Researcher: The target is glutathione peroxidase: MVAFYDLSAKKPNGEQVAFEDLKGKVVLVVNTGVQCIFTPQLADLQQLHEKYHEKGLVILGFPSGQFPKEAAADDAAIGAFCQKNYGVTFDVLAKSDVNGQNTNEVFRFLKKEKPGLFGLQNIKWNFTKFLVNKDGKVVERFAPNVKPSKISGQIEKLLAS

The starting antibody Fv, numbered sequentially along each chain, heavy (HC) and light (LC), is: VH: QVQLVQSGAEVKKPGSSVKVSCKASGYTFADNIINWVRQAPGQGLEWMGRVLPEYDIKDYAEKFKKRVTITADKSTSTAYMELSSLRSEDTAVYYCARGRGNYNTIDYWGQGTLVTVSS VL: EIVLTQSPDFQSVTPKEKVTITCSANSAVLFMYWYQQKPDQSPKLWVHGDNSLASGVPSRFSGSGSGTDFTLTINSLEAEDAATYYCHHVNNGSSTFGGGTKVEIK

Here is the predicted structure of the unmutated complex.
Amino acid sequence: MVAFYDLSAKKPNGEQVAFEDLKGKVVLVVNTGVQCIFTPQLADLQQLHEKYHEKGLVILGFPSGQFPKEAAADDAAIGAFCQKNYGVTFDVLAKSDVNGQNTNEVFRFLKKEKPGLFGLQNIKWNFTKFLVNKDGKVVERFAPNVKPSKISGQIEKLLAS
Amino acid sequence: QVQLVQSGAEVKKPGSSVKVSCKASGYTFADNIINWVRQAPGQGLEWMGRVLPEYDIKDYAEKFKKRVTITADKSTSTAYMELSSLRSEDTAVYYCARGRGNYNTIDYWGQGTLVTVSS
Amino acid sequence: EIVLTQSPDFQSVTPKEKVTITCSANSAVLFMYWYQQKPDQSPKLWVHGDNSLASGVPSRFSGSGSGTDFTLTINSLEAEDAATYYCHHVNNGSSTFGGGTKVEIK
């Protein structure tokens, strides 16, 4: 049985983020995009990061090239875009698959724990979000239209527990 | 096959409003964006706004924000654009255009609707 | 708001010669799209944001550039290429088109 803390993800420089290091943190995992209608949420995510990071919130951005074939930017360009245009300082990871046979292990776990509409696991839109408590339990999946600012109350409750 | 069919040409007086319809077929209407773009005679393309029907999310160009209303009816797969307080400068061809998925790649255009505003 | 400036506004080019159209953004963008429009017709998607050509677009067309400066090139102008070309990008709450470049056969 794979637990959340057994997982890892790769940074653009090839370094691994070992989820064992996330024990005791509240984690917000977001499938991010750099040129879509929900991309303004990067600013909202950055505001959550600034407000709650020192209190135990970790935000992980997971870009994927699966949503627009013609929009495949390399990892360095994605990171630079997020930092330059939105001031992003939370971790934006290397591109990976979030759907299909080669889904990264993190999204495979998250999608299984919290399926989407009608029990369907596939990520249909960028900025689908998963909230994970301090014990590594996935507590909620949020549709892309749920702004990060609307999640702050749940984040505070999980941080206080 | 993707098809966007717009309502017919209109002649309007200054100060009135116009509502243009755009009936979509051949794809999942709710999952894709409808953009509205206009073109005055002899001039370039001007983006007016868009709607994502699934979540009823709307974005408007700043120039039109106070005068334009864009709506979508998922049950009829039809989008609407209403422009109020018409002026002669609003004489243009108005297009609806499909924005594909997350990234709003505009790939299919309606035939255009000529709106003439004459005093 | 991102402003796209196309240059030139107009060019008249001898058949078989090279056409170069530029599009400059006032801040960096990742992807630039190109549209072709002929008189009395709706625009057509011509070049995707990754510079791949839309279906049916001849290989004499190519897109290039990054950051703030993008180019559409027609390597050898054909009569059917006479049209107006627009650059276009989508940002987070809006979308903009360049002013257009009209290409004519000299």
């Amino acid at each position: 049985m794979v637990a959340f803390y057994d997982l890892s993800a790769k940074k653009p420089n090839g370094e691994q983020v070992a989820f064992e290091d996330l024990k005791g943190k509240v984690v917000l995992v977001v499938n991010t995009g750099v040129q879509c209608i929900f991309t303004p949420q990067l600013a909202d995510l950055q505001q959550l990061h600034e407000k709650y990071h020192e209190k135990g919130l970790v935000i992980l951005g997971f870009p994927s090239g699966q949503f627009p074939k013609e929009a495949a930017a390399d990892d360095a360009a994605i990171g630079a875009f997020c930092q330059k245009n939105y001031g992003v300082t939370f971790d934006v990871l290397a591109k990976s698959d979030v759907n299909g046979q080669n889904t990264n292990e993190v999204f495979r776990f998250l999608k299984k724990e919290k399926p989407g509409l009608f029990g369907l696991q596939n990520i249909k839109w960028n900025f689908t979000k998963f909230l994970v408590n301090k014990d590594g339990k996935v507590v909620e999946r949020f549709a892309p239209n749920v702004k990060p600012s609307k999640i702050s109350g749940q984040i505070e409750k999980l941080l206080a527990s | 096959q993707v098809q966007l069919v717009q309502s017919g040409a209109e002649v309007k007086k200054p100060g009135s409003s116009v509502k243009v319809s755009c009936k979509a077929s051949g794809y999942t209407f709710a999952d894709n964006i409808i953009n509205w773009v206009r073109q005055a005679p002899g001039q370039g393309l001007e983006w007016m706004g868009r709607v994502l029907p699934e979540y009823d999310i709307k974005d408007y160009a700043e120039k039109f924000k106070k005068r334009v209303t864009i709506t979508a009816d998922k049950s009829t797969s039809t989008a609407y654009m209403e422009l109020s307080s018409l002026r002669s400068e609003d004489t243009a061809v108005y297009y609806c255009a499909r924005g594909r998925g997350n990234y709003n790649t505009i790939d299919y255009w309606g035939q255009g609707t000529l709106v003439t505003v004459s005093s | 708001e991102i402003v796209l400036t196309q240059s030139p506004d107009f060019q008249s080019v001898t058949p078989k010669e090279k056409v170069t159209i530029t599009c400059s953004a006032n801040s960096a963008v990742l992807f630039m799209y190109w549209y072709q429009q002929k008189p009395d017709q709706s625009p057509k998607l011509w070049v995707h944001g990754d510079n791949s050509l839309a279906s049916g677009v001849p290989s004499r067309f190519s897109g290039s550039g990054s950051g703030t400066d993008f180019t559409l090139t027609i390597n050898s102008l054909e009569a059917e290429d006479a049209a107006t070309y627009y650059c276009h990008h989508v940002n987070n709450g809006s979308s903009t088109f360049g002013g257009g470049t009209k290409v004519e056969i000299k």

Modeller: All structures and binding effects here are computed, not measured.

Researcher: Does binding survive HC L52P, I57N and N102L with LC V90Q intact?

Modeller: No, it is predicted to weaken greatly. Originally, HC L52 and I57 cover the target's I37, F38 and W125, while HC N102 hydrogen-bonds to its I37 and N126. The variant has no reliable pose, so the cause is unclear.

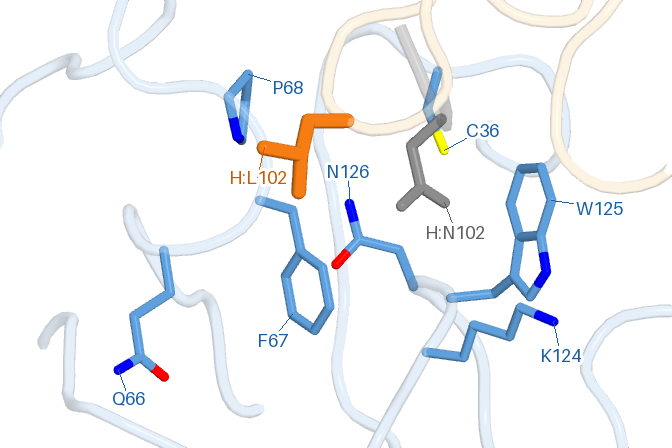
HC N102L, overlaid on the earlier pose near C36, W125 and N126, with the old side chain gray, the new orange and the target blue. Dashes in these pictures mark polar contacts in a single prediction; the description keeps to bonds found in a majority of the models.

Researcher: What are HC L52F with LC L30F, Y33K and V90L likely to do?

Modeller: Likely diminish binding sharply. LC L30 starts against the target's V34 and F81, and LC Y33 against its E70. Larger side chains may crowd the interface, but the new placement is too uncertain to tell.

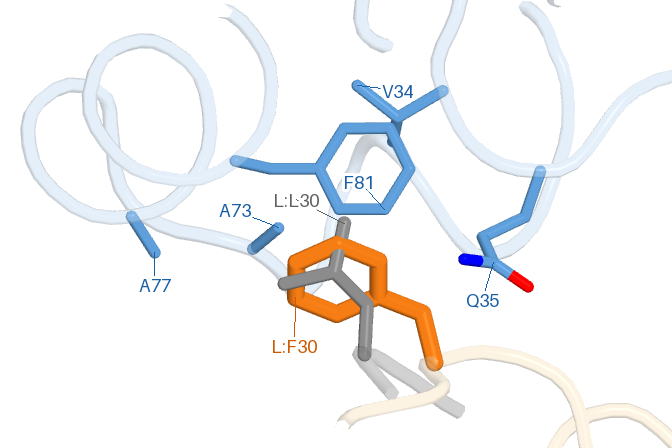
LC L30F near the target's V34 and F81.

Researcher: Would HC Y55F with LC N91L and G93Y tighten or loosen the grip?

Modeller: Tighten it, in the model. HC F55 keeps tyrosine's contacts with the target's F38, W125, P144 and N145. LC 91 and 93, previously without steady contacts, now reach its F81 and P40 respectively. Added nonpolar packing plausibly outweighs two hydrogen bonds lost elsewhere. This becomes the current lead.

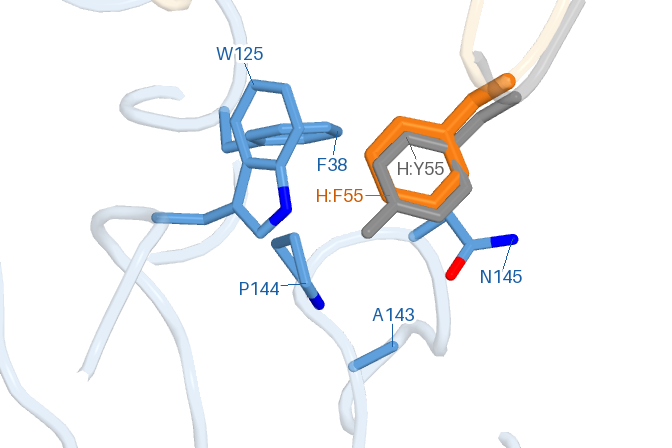
HC Y55F beside the target's F38, W125 and P144.

Researcher: Do HC G101Q with LC G49S, D50N and N92T weaken or strengthen binding?

Modeller: They weaken predicted binding. HC Q101 gains a hydrogen bond to the target's K124 backbone, and LC T92 adds its I37. But LC 50 loses its backbone bond and packing with the target's E70, and LC F31 leaves its A71 and A73, perhaps cancelling those gains.

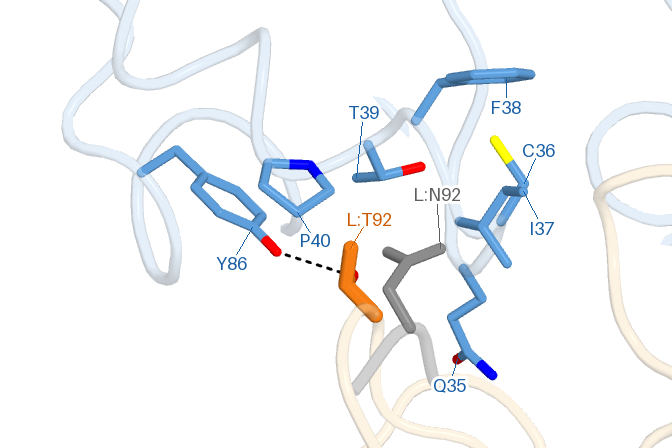
LC N92T near the target's I37, T39 and P40.

Researcher: Are HC L52Y and I57V with LC Y93F an improvement on the current lead?

Modeller: No, a large predicted step backward. In the current lead, both HC residues rest on the target's I37 and F38, and LC Y93 on its P40. The variant finds no dependable pose, leaving the loss unexplained.

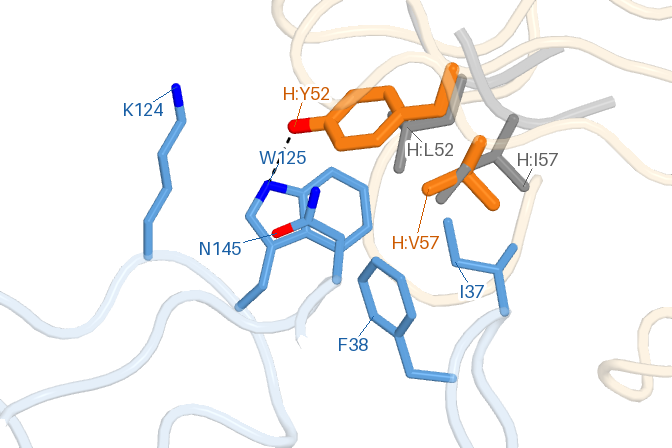
HC L52Y and I57V near the target's I37, F38 and W125.

Researcher: True or false: HC D31Y and E54L with LC D50Y and L91I would outperform the current lead.

Modeller: False, they are expected to underperform badly. HC 31 loses its salt bridge to the target's K124, and HC 54 now only grazes its W125. LC 50 and 91 release the target's E70 and F81. The damage may be cumulative.

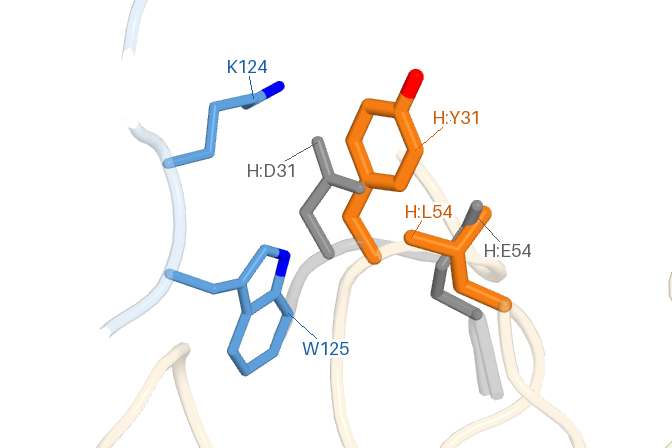
HC D31Y and E54L beside the target's K124 and W125.

Researcher: Does binding survive HC Y103D with LC Y33F, N92R and Y93R intact?

Modeller: No, modelled binding weakens. HC Y103 spans the target's Q35, C36, F67, P68 and N126; the smaller aspartate manages only P68 and a backbone bond to Q35. LC F33 cannot hydrogen-bond to that glutamine as tyrosine does, and LC R93 sits near the target's K147, probably repelling it.

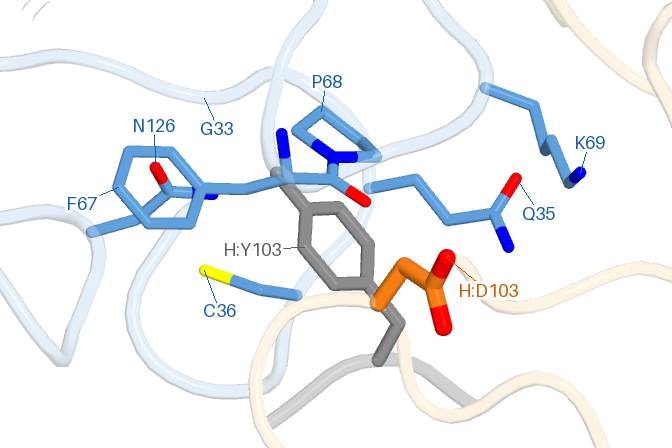
HC Y103D near the target's Q35, F67 and P68.

Researcher: What are HC L52S, E54D and Y103L with LC D50F likely to do?

Modeller: Likely diminish binding severely. HC 52 and 54 shrink where they meet the target's W125, and HC 103 loses the ring lying against its F67 and P68. Reduced packing is a guess, since the pose is unresolved.

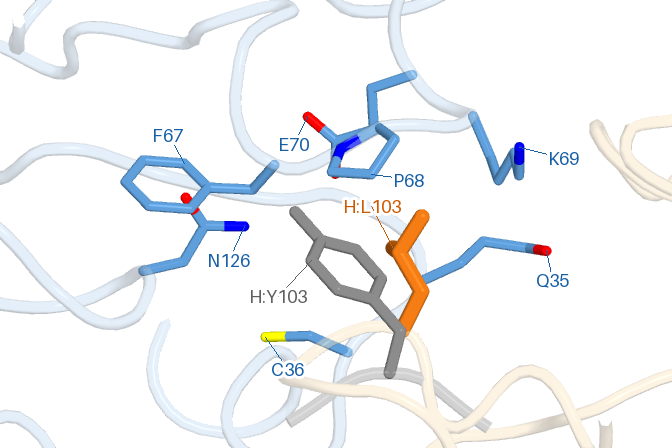
HC Y103L near the target's C36, F67 and P68.

Researcher: Would HC N102D and Y103S with LC L30F and V90I tighten or loosen the grip?

Modeller: Loosen it greatly, by prediction. HC 102 loses its backbone bond to the target's I37 and its packing on C36, F38 and W125, mostly nonpolar surroundings that may disfavor a charge. HC S103 retains only the target's P68. LC F30 adds its A73, apparently too little compensation.

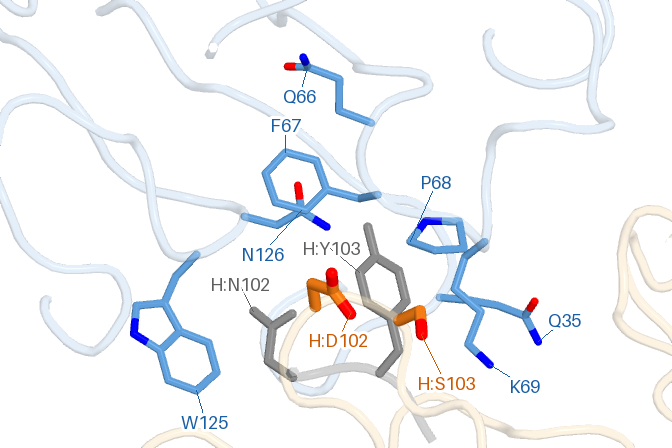
HC N102D and Y103S near the target's F67, P68 and N126.

Researcher: Do HC D31Q, L52F, R100L and N102M weaken or strengthen binding?

Modeller: They strengthen computed binding, giving a new current lead. HC M102 keeps asparagine's contacts and adds the target's F67 and N126; a flexible nonpolar chain plausibly suits these aromatic neighbors. HC F52 touches the same residues as leucine, HC L100 has no steady contact, and HC Q31 gives up the salt bridge. No substitution earns the credit alone.

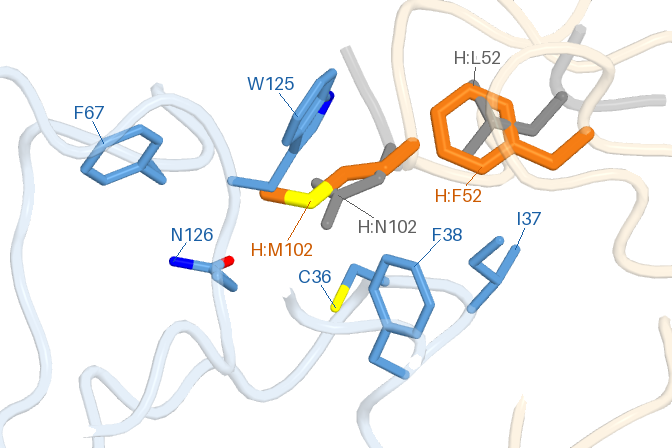
HC N102M and L52F among the target's I37, F38, F67 and W125.

Researcher: Are HC F55W with LC F31W and D50E an improvement on the current lead?

Modeller: No, a major predicted setback. HC W55 keeps phenylalanine's partners, LC W31 trades the target's A71 for K69 and A72, and LC E50 forms a salt bridge with that lysine. These contacts don't explain the drop.

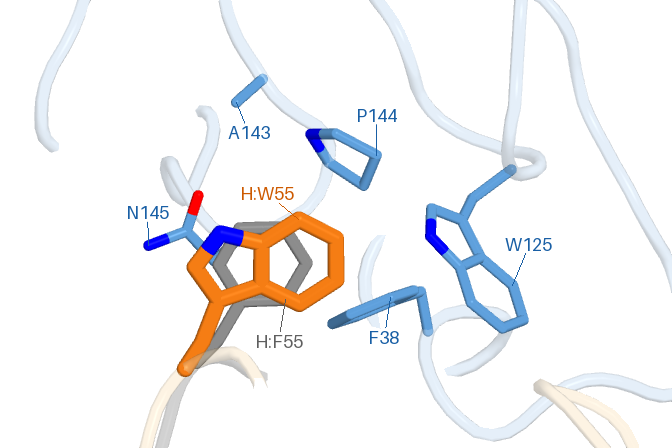
HC F55W beside the target's F38, W125 and P144.

Researcher: True or false: HC I33P and R50K with LC L30I would outperform the current lead.

Modeller: False, they should fall far short in predicted binding. HC 33 and 50 both go from pressing on the target's I37 to little or no contact, and LC 30 loses its A77. Uncovering that isoleucine may be costly.

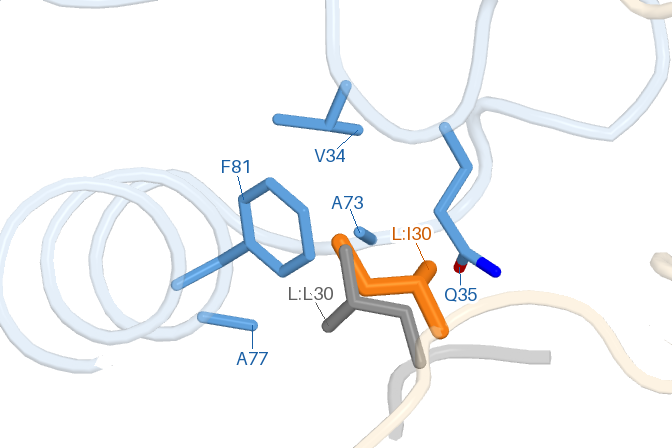
LC L30I near the target's V34, A77 and F81.

Researcher: Does binding survive HC F55L and I57F with LC F31L and H48E intact?

Modeller: No, it is expected to weaken. HC 55 loses the target's W125, HC F52 its I37, and HC M102 its F38. LC E48 gains a salt bridge to the target's K69, and HC E54 one to its K124, but these seemingly cannot replace the packing.

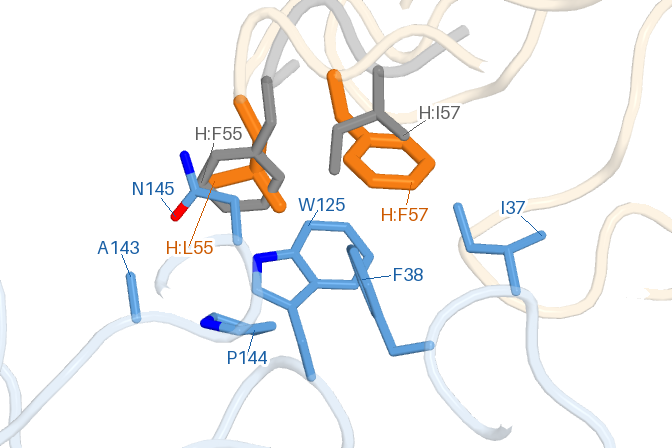
HC F55L and I57F near the target's F38, W125 and N145.

Researcher: What are HC Q31D and F52L with LC Y33D and V90I likely to do?

Modeller: Likely enhance binding greatly, making this the current lead. HC D31 restores the salt bridge to the target's K124, and HC L52 still covers its I37, F38 and W125. LC D33 drops tyrosine's bond to the target's Q35, while LC I90 has no steady contact. New hydrogen bonds from HC T105, LC A28 and LC L30 to the target's K69, N85 and Q35, respectively, may also help.

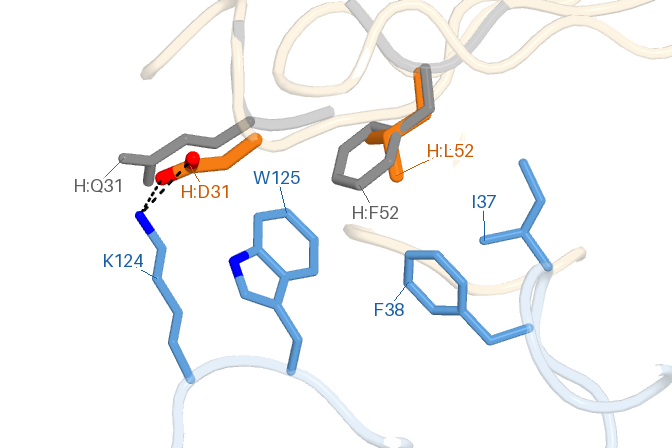
HC F52L and Q31D near the target's I37, K124 and W125.

Researcher: Which design is best overall?

Modeller: That last one, predicted to bind far better than the start. It carries HC Y55F, R100L and N102M with LC Y33D, V90I, N91L and G93Y: VH: QVQLVQSGAEVKKPGSSVKVSCKASGYTFADNIINWVRQAPGQGLEWMGRVLPEFDIKDYAEKFKKRVTITADKSTSTAYMELSSLRSEDTAVYYCARGLGMYNTIDYWGQGTLVTVSS VL: EIVLTQSPDFQSVTPKEKVTITCSANSAVLFMDWYQQKPDQSPKLWVHGDNSLASGVPSRFSGSGSGTDFTLTINSLEAEDAATYYCHHILNYSSTFGGGTKVEIK

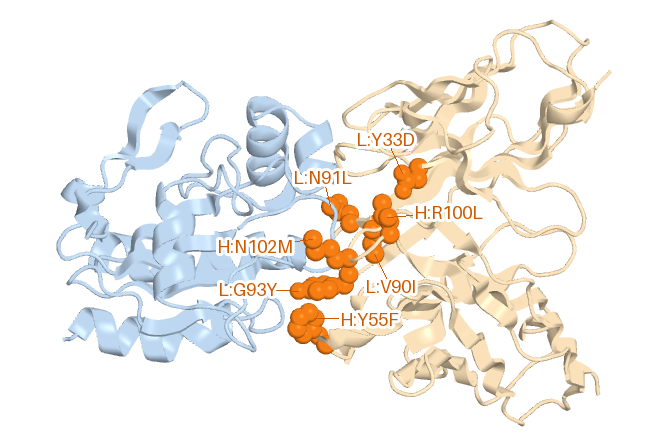
The final complex, target pale blue and binder pale orange, with side chains differing from the start as orange spheres.

Researcher: What does this target want from a binder?

Modeller: The predictions favor covering its I37, F38 and W125 with HC I33, R50, L52, F55, I57 and M102, mostly nonpolar side chains. They favor an acid at HC 31 facing the target's K124, and tyrosine at HC 103 against its C36 and P68. Leucines at LC 30 and 91 suit the target's F81, and tyrosine at LC 93 its P40.

They caution against shrinking HC 103, charging HC 102, placing a positive charge near the target's K147, or trading packing for salt bridges. Since substitutions always come in groups, each preference remains an inference.